Side-chain replacements in a minibinder against a DUF5666 domain-containing protein

The binder covers a patch of β-strands and adjoining loops on a DUF5666 domain-containing protein from Alcaligenaceae. The strands present valines among charged side chains, and the loops offer both polar and hydrophobic groups.

Target sequence: MRALLLALCLSVSSLWACAQPAPQAGDVITLEGRIVLKGNEPFVVAVLESGDRQWDLRGLTRQQMQDLQSRTVTVTGTVARPAGEAGGGMPAQLQVQSIR

Starting binder, 84 residues: DEELERQLERFYRRVKALYESPEFDEKMKDPEMKEAFKEFIELYEEFREEEDPEERRRLFEEVMERGEEVNRYGYYYGFPYFNQ

Predicted structure:
């Protein structure tokens, strides 16, 4: 009885750890990755490459973009828009609150 | 800012060239994205002709906001000649 209950709790814990929900609009998250600048002047797209995913960053100043280009940073921000479905859409968008 | 306006004019020319291209007609199926491109082009052309300083400033702000969105669409959609 006790061994069976302990095994069940461990299994549930493993399932919870493996099944993390995708970030949703309004979530505050922290990501680590490399900043890459793209797009056409006078407009710039700041992209955070975190693992195998890309994030569209909003709220960076031009000075921050220039200073942080190609650097690995830790970004905390609010998810403004989740990733588009079907993979062919826009990446998830993060409103930046802070960068280290 | 003279440099900012020159950059904006070059961006407008790229957007209009893309919008009028066969590649854009063939690949861009999203009507909201198509409309965003069209709206930016029309807004810039209105800004260019506007002589009243207050209205010109208002239009410039709208052009900049719409241009930022169009630039994102063009980049993430992956048109070859738009993103370099």
């Amino acid at each position: 009885m006790r061994a069976l209950l302990l095994a069940l709790c461990l299994s549930v814990s493993s399932l919870w750890a493996c099944a993390q929900p995708a970030p949703q609009a309004g979530d505050v998250i922290t990501l680590e990755g490399r900043i890459v600048l793209k797009g056409n002047e006078p407009f710039v797209v700041a992209v955070l490459e975190s693992g195998d995913r890309q994030w569209d960053l909003r709220g960076l100043t031009r000075q921050q973009m220039q200073d942080l280009q190609s650097r690995t940073v830790t970004v905390t921000g609010t998810v403004a828009r989740p990733a588009g479905e079907a993979g062919g859409g826009m990446p998830a968008q993060l409103q930046v609150q802070s960068i280290r | 800012d003279e440099e900012l306006e020159r950059q904006l004019e070059r961006f407008y020319r790229r957007v209009k060239a893309l919008y009028e291209s066969p590649e854009f007609d063939e690949k861009m199926k999203d009507p909201e994205m198509k409309e965003a491109f069209k709206e930016f082009i029309e807004l810039y052309e209105e800004f260019r002709e506007e002589e009243d300083p207050e209205e010109r400033r208002r239009l410039f702000e709208e052009v900049m906001e719409r241009g930022e969105e169009v630039n994102r669409y063009g980049y993430y959609y992956g048109f070859p000649y738009f993103n370099q």

Helices 1 and 4 of the binder meet the target loop spanning G39 to V44, and helix 4 continues across target V45, V47 and D56 toward M90. All structures and binding effects described here are computed estimates that have not been tested by experiment. Each variant is made from the best design so far, and every replacement is in the binder.

Variant 1. R14L/Y75F replaces an arginine hydrogen-bonded to target N40 and a tyrosine lying against target K38, V45 and V47. The variant is predicted to engage the target more strongly than the starting design, and both replacements are carried forward. L14 only grazes target N40, while F75 meets target K38, G39 and V45. Target N40 loses hydrogen bonds with binder N71 and F82 but gains one with the backbone of binder Y81. Dropping the hydroxyl may suit this partly nonpolar patch, although neither replacement can be credited alone.

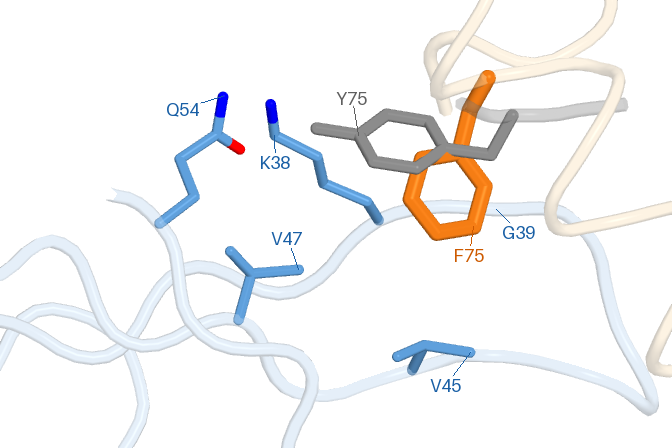
Y75F near target K38, G39, V45 and V47, with the old side chain gray, the new one orange and target residues blue. Here and below, any dashes link polar atoms that lie close in one sampled model; only those that persist from model to model count as bonds in the text.

Variant 2. Q7F changes a helix 1 glutamine that rests against target E41 and P42. The predicted effect on binding is strongly detrimental, and Q7 stays. F7 touches the same residues, so the contacts do not explain the loss. A bulky nonpolar ring may be a poor neighbor for the target's glutamate.

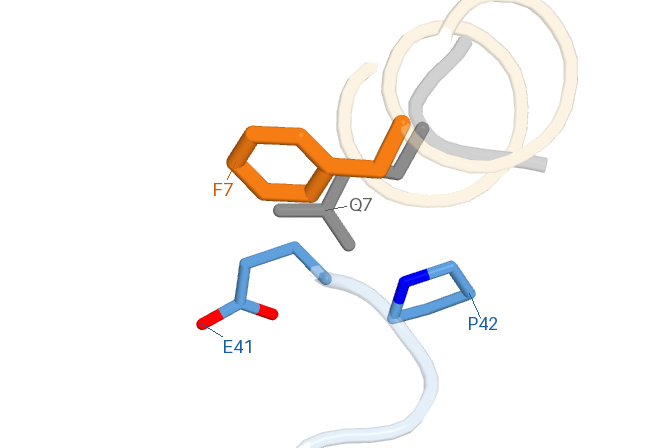
Q7F beside target E41 and P42.

Variant 3. F11H/F75D replaces two phenylalanines, the first against target N40 and F43, the second against target K38, G39 and V45. Modeled binding is much looser than for the best design so far, and the pair is discarded. No reliable bound arrangement emerges. Polar or charged groups probably substitute poorly for these hydrophobic rings, but either change could be responsible.

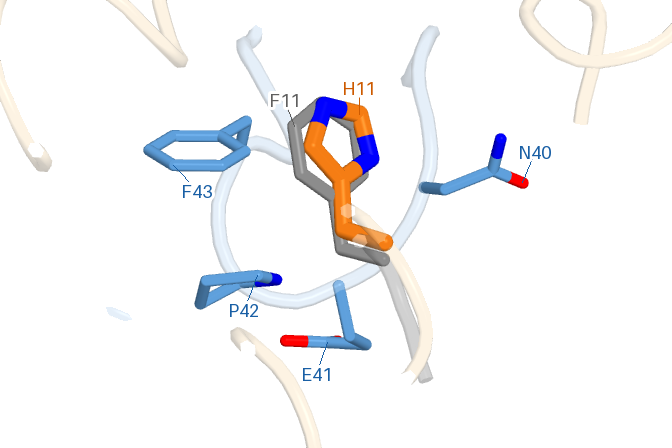
F11H with target N40, E41, P42 and F43.

Variant 4. Q7I/N71F alters the glutamine beside target E41 and P42 and a helix 4 asparagine that touches target G39 and F43 and hydrogen-bonds to the target backbone at N40 and F43. The variant is predicted to perform far worse than the best design so far and is dropped. I7 keeps the same neighbors, while F71 reaches target V45 but cannot form the backbone bonds. Binder L8, F11 and F75 each lose a loop contact. These losses may outweigh new salt bridges from binder E32 and E69 to target R81 and R58, respectively.

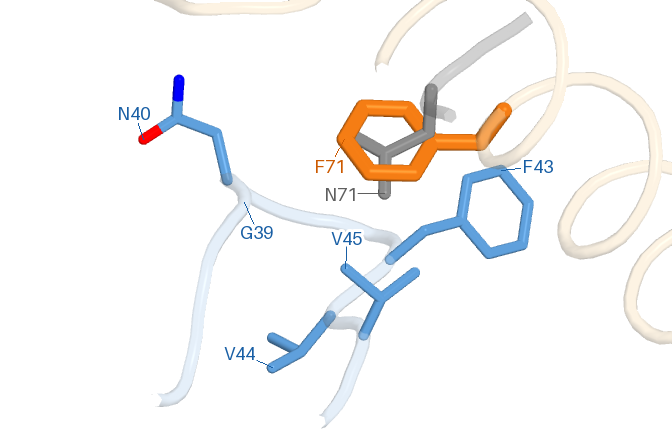
N71F among target G39, N40, F43 and V45.

Variant 5. G67F/N71F puts rings in place of a helix 4 glycine that skims target F43 and the asparagine bonded to the target loop's backbone. Predicted engagement is far weaker than for the best design so far, and neither change is kept. The binder cannot be placed with confidence. Crowding near target F43 and lost hydrogen bonds are both plausible causes.

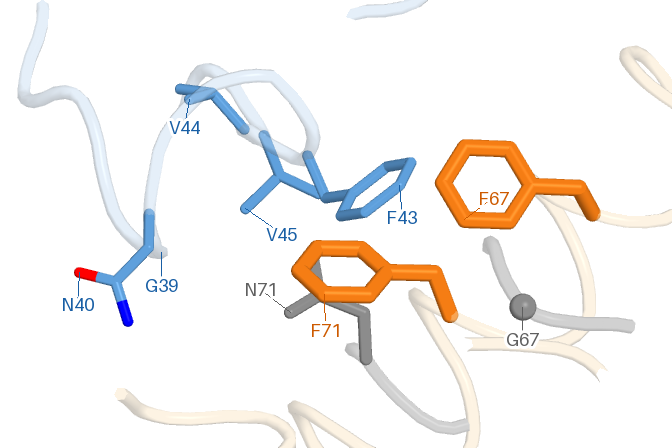
G67F and N71F near target G39, N40, F43 and V45.

Variant 6. F82W enlarges a residue in the binder's C-terminal loop that lightly brushes target G39 and N40. The computed effect on binding is detrimental, so F82 remains. W82 settles against target N40, but hydrogen bonds disappear between binder Y76 and target D56 and between the binder Y81 backbone and target N40. The larger ring may gain its contact by displacing useful polar ones.

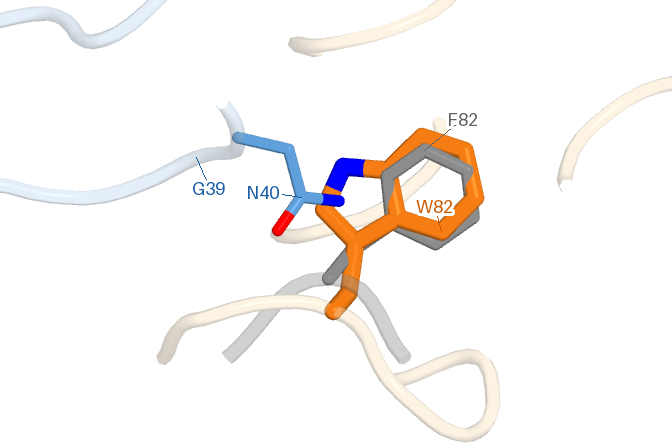
F82W beside target G39 and N40.

Variant 7. Y73A/F75L removes two helix 4 rings, one touching target M90 and the other target K38, G39 and V45. The binder is expected to hold more loosely than the best design so far, and the pair is set aside. A73 has no consistent partner, and L75 retains target K38 and V45 only. Binder N71 also parts from target G39, and binder R72 from target M90. Reduced surface coverage is a likely cause.

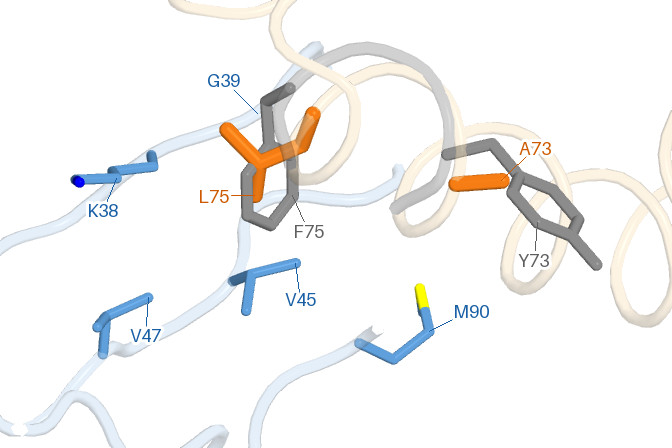
Y73A and F75L with target K38, G39, V45, V47 and M90.

Variant 8. Y77N replaces a helix 4 tyrosine that hydrogen-bonds to the backbone of target G88. The variant is predicted to perform better than the best design so far, and N77 is carried forward. The asparagine makes no persistent target contact, but neighboring binder Y76 now lies against target V47. Releasing a bond to a glycine-rich, probably flexible loop may let the helix sit better on the strands.

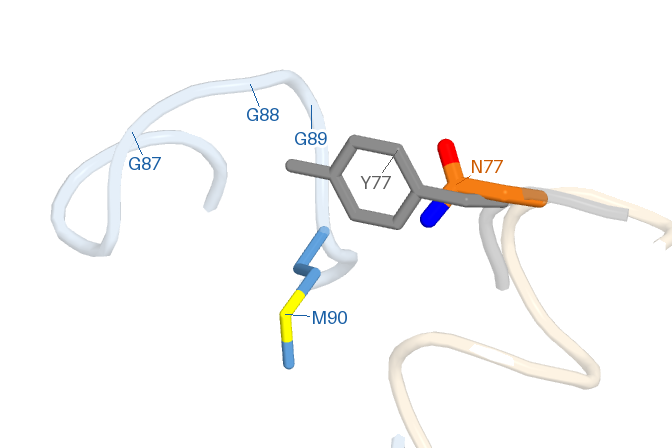
Y77N near target G87, G88, G89 and M90.

Variant 9. G67M/N83E changes the glycine near target F43 and a C-terminal loop asparagine that hydrogen-bonds to target G39 and N40 through its backbone and to N40 through its side chain. The modeled variant engages the target far less strongly than the best design so far and is not kept. Its bound position is uncertain. Methionine may crowd the target loop, and glutamate lacks asparagine's side-chain hydrogen-bond donor.

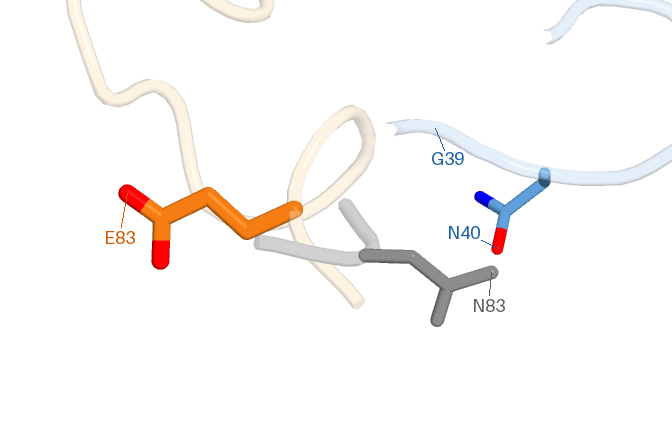
N83E beside target G39 and N40.

Variant 10. M64F/R72N replaces a methionine against target F43 and an arginine that touches target V45 and M90 and forms a salt bridge with target D56, close to the like charge of target R58. The predicted effect is strongly detrimental, and both original helix 4 residues stay. F64 adds contact with target P42, N72 hydrogen-bonds to target D56, and binder E68 pairs with target R58. However, the D56 salt bridge is gone, and binder Y76 leaves target V47 and D56 while gaining target G89. A weaker hold on the strands probably outweighs the gains.

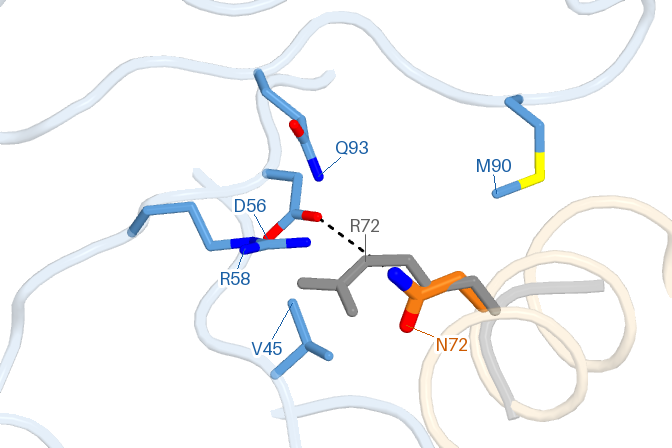
R72N among target V45, D56, R58 and M90.

Variant 11. F75L, on its own, replaces the ring now spanning target K38, G39, V45 and V47. Binding is computed to be much looser than for the best design so far, so F75 is retained. Leucine reaches only target K38 and V45, while binder N71 loses target G39 and binder Y76 loses target V47. Hydrophobicity alone appears insufficient here, where a broad ring can bridge strand and loop.

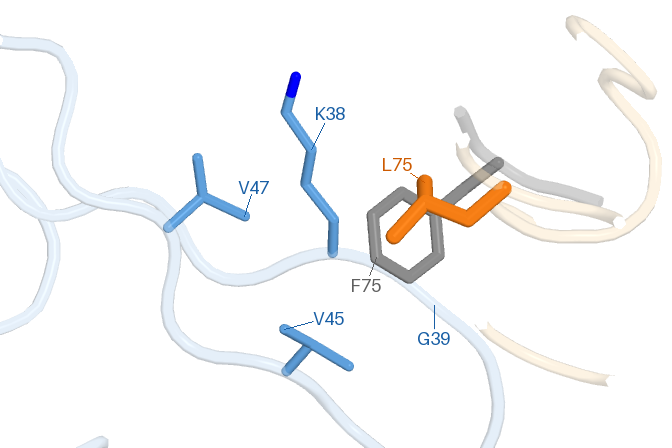
F75L with target K38, G39, V45 and V47.

Variant 12. L4R/G67E introduces charges at a helix 1 leucine resting on target P42 and at the glycine beside target F43. The variant is predicted to perform far worse than the best design so far and is discarded. The model yields no trustworthy placement. Both charges would face nonpolar target side chains, which could make shedding their surrounding water costly.

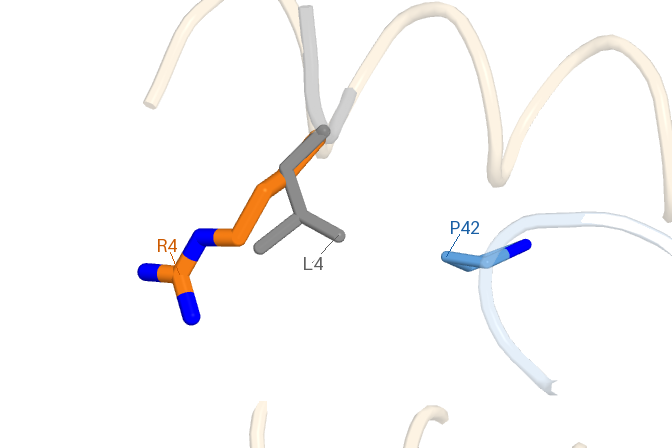
L4R near target P42, with the variant laid onto the earlier design's pose.

Variant 13. Q7N shortens the side chain against target E41 and P42 by one methylene group. The variant is expected to engage the target less strongly than the best design so far, and Q7 is kept. N7 has the same partners, although distant binder Y76 loses target V47. The local contacts offer no clear explanation, but together with Q7F the result suggests that both length and polarity matter.

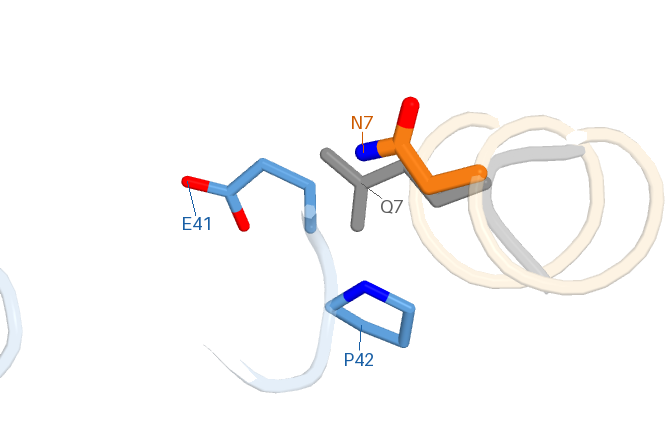
Q7N beside target E41 and P42.

Variant 14. N71V/N83T replaces two asparagines, the first hydrogen-bonded to the target backbone at N40 and F43, the second to target G39 and N40. The modeled effect on binding is strongly detrimental, and neither change is adopted. V71 touches target G39, F43 and V45 without hydrogen bonds, T83 scarcely reaches target G39, and binder F75 loses target G39 and V45. New backbone bonds from binder F82 and Q84 to target G39 apparently cannot replace the original network.

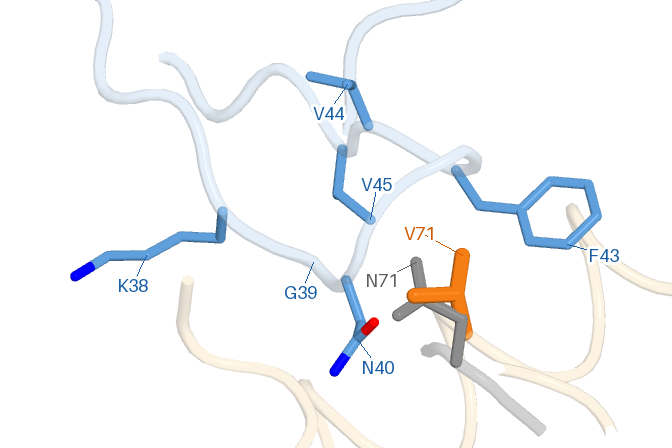
N71V among target G39, N40, F43 and V45.

Variant 15. E68L/F82S changes a helix 4 glutamate lying along target F43 and the phenylalanine in marginal contact with target N40. Predicted binding is much looser than for the best design so far, and the pair is dropped. L68 still meets target F43, and the S82 backbone bonds to target N40. However, binder R72 loses target V45, and binder F75 and Y76 lose target V47, suggesting that helix 4 shifts on the strands.

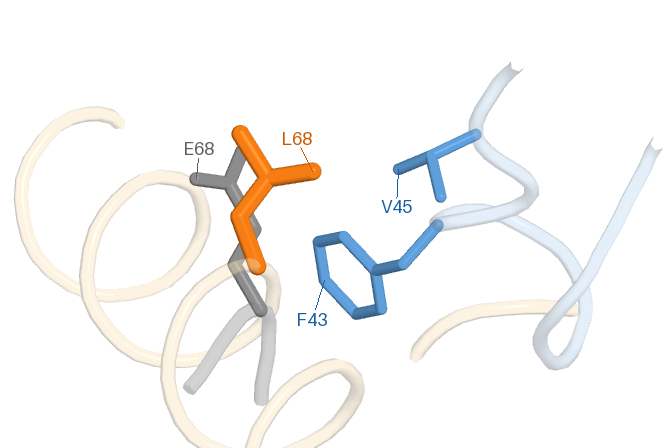
E68L near target F43 and V45.

Variant 16. M64S puts a small polar residue in place of the methionine against target F43. The variant is predicted to perform about on par with the best design so far, which stays unchanged. S64 hardly reaches target F43. The methionine contact seems dispensable, perhaps because other binder residues already surround that ring.

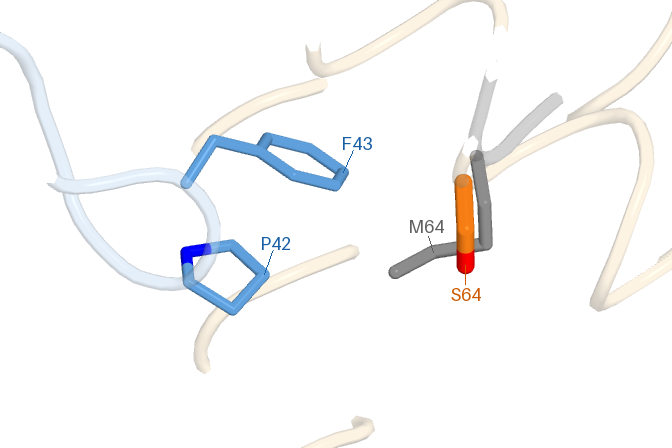
M64S near target P42 and F43.

The best design overall is variant 8, carrying R14L/Y75F/Y77N. It is predicted to bind far better than the starting design, with a confidently modeled interface.

Final binder: DEELERQLERFYRLVKALYESPEFDEKMKDPEMKEAFKEFIELYEEFREEEDPEERRRLFEEVMERGEEVNRYGFYNGFPYFNQ

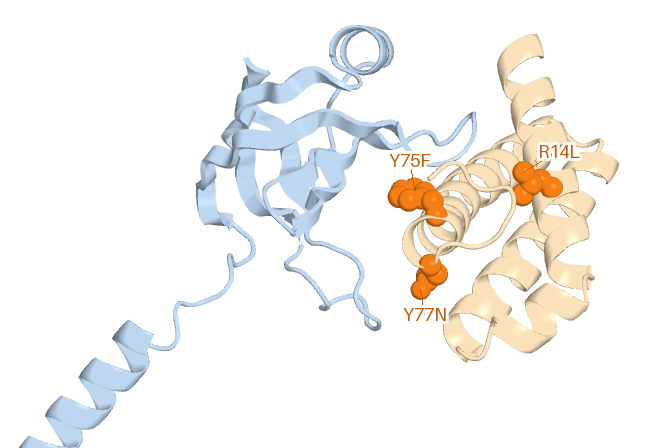
The final complex, with the target pale blue, the binder pale orange and the side chains changed by R14L/Y75F/Y77N as orange spheres.

The predictions favor a binder that holds both the target's G39 to V44 loop and the adjacent strands. At the loop, they favor hydrophobic binder L4, L8 and F11 around target P42 and F43, glutamine at position 7, and hydrogen-bonding asparagines at 71 and 83. On the strands, they favor phenylalanine at binder position 75, with binder R72 and Y76 engaging target D56 and the nearby valines. Single replacements support Q7 and F75 directly, whereas the other preferences rest on paired replacements or contacts alone.

The original contacts at binder positions 14, 64 and 77 appear dispensable. The predictions disfavor tryptophan at 82, leucine at 75, and every tested pair that replaces binder G67 or N71, although neither of those positions is changed alone. Added contacts are not expected to help when they cost the loop's hydrogen bonds or the fit of helix 4 on the strands.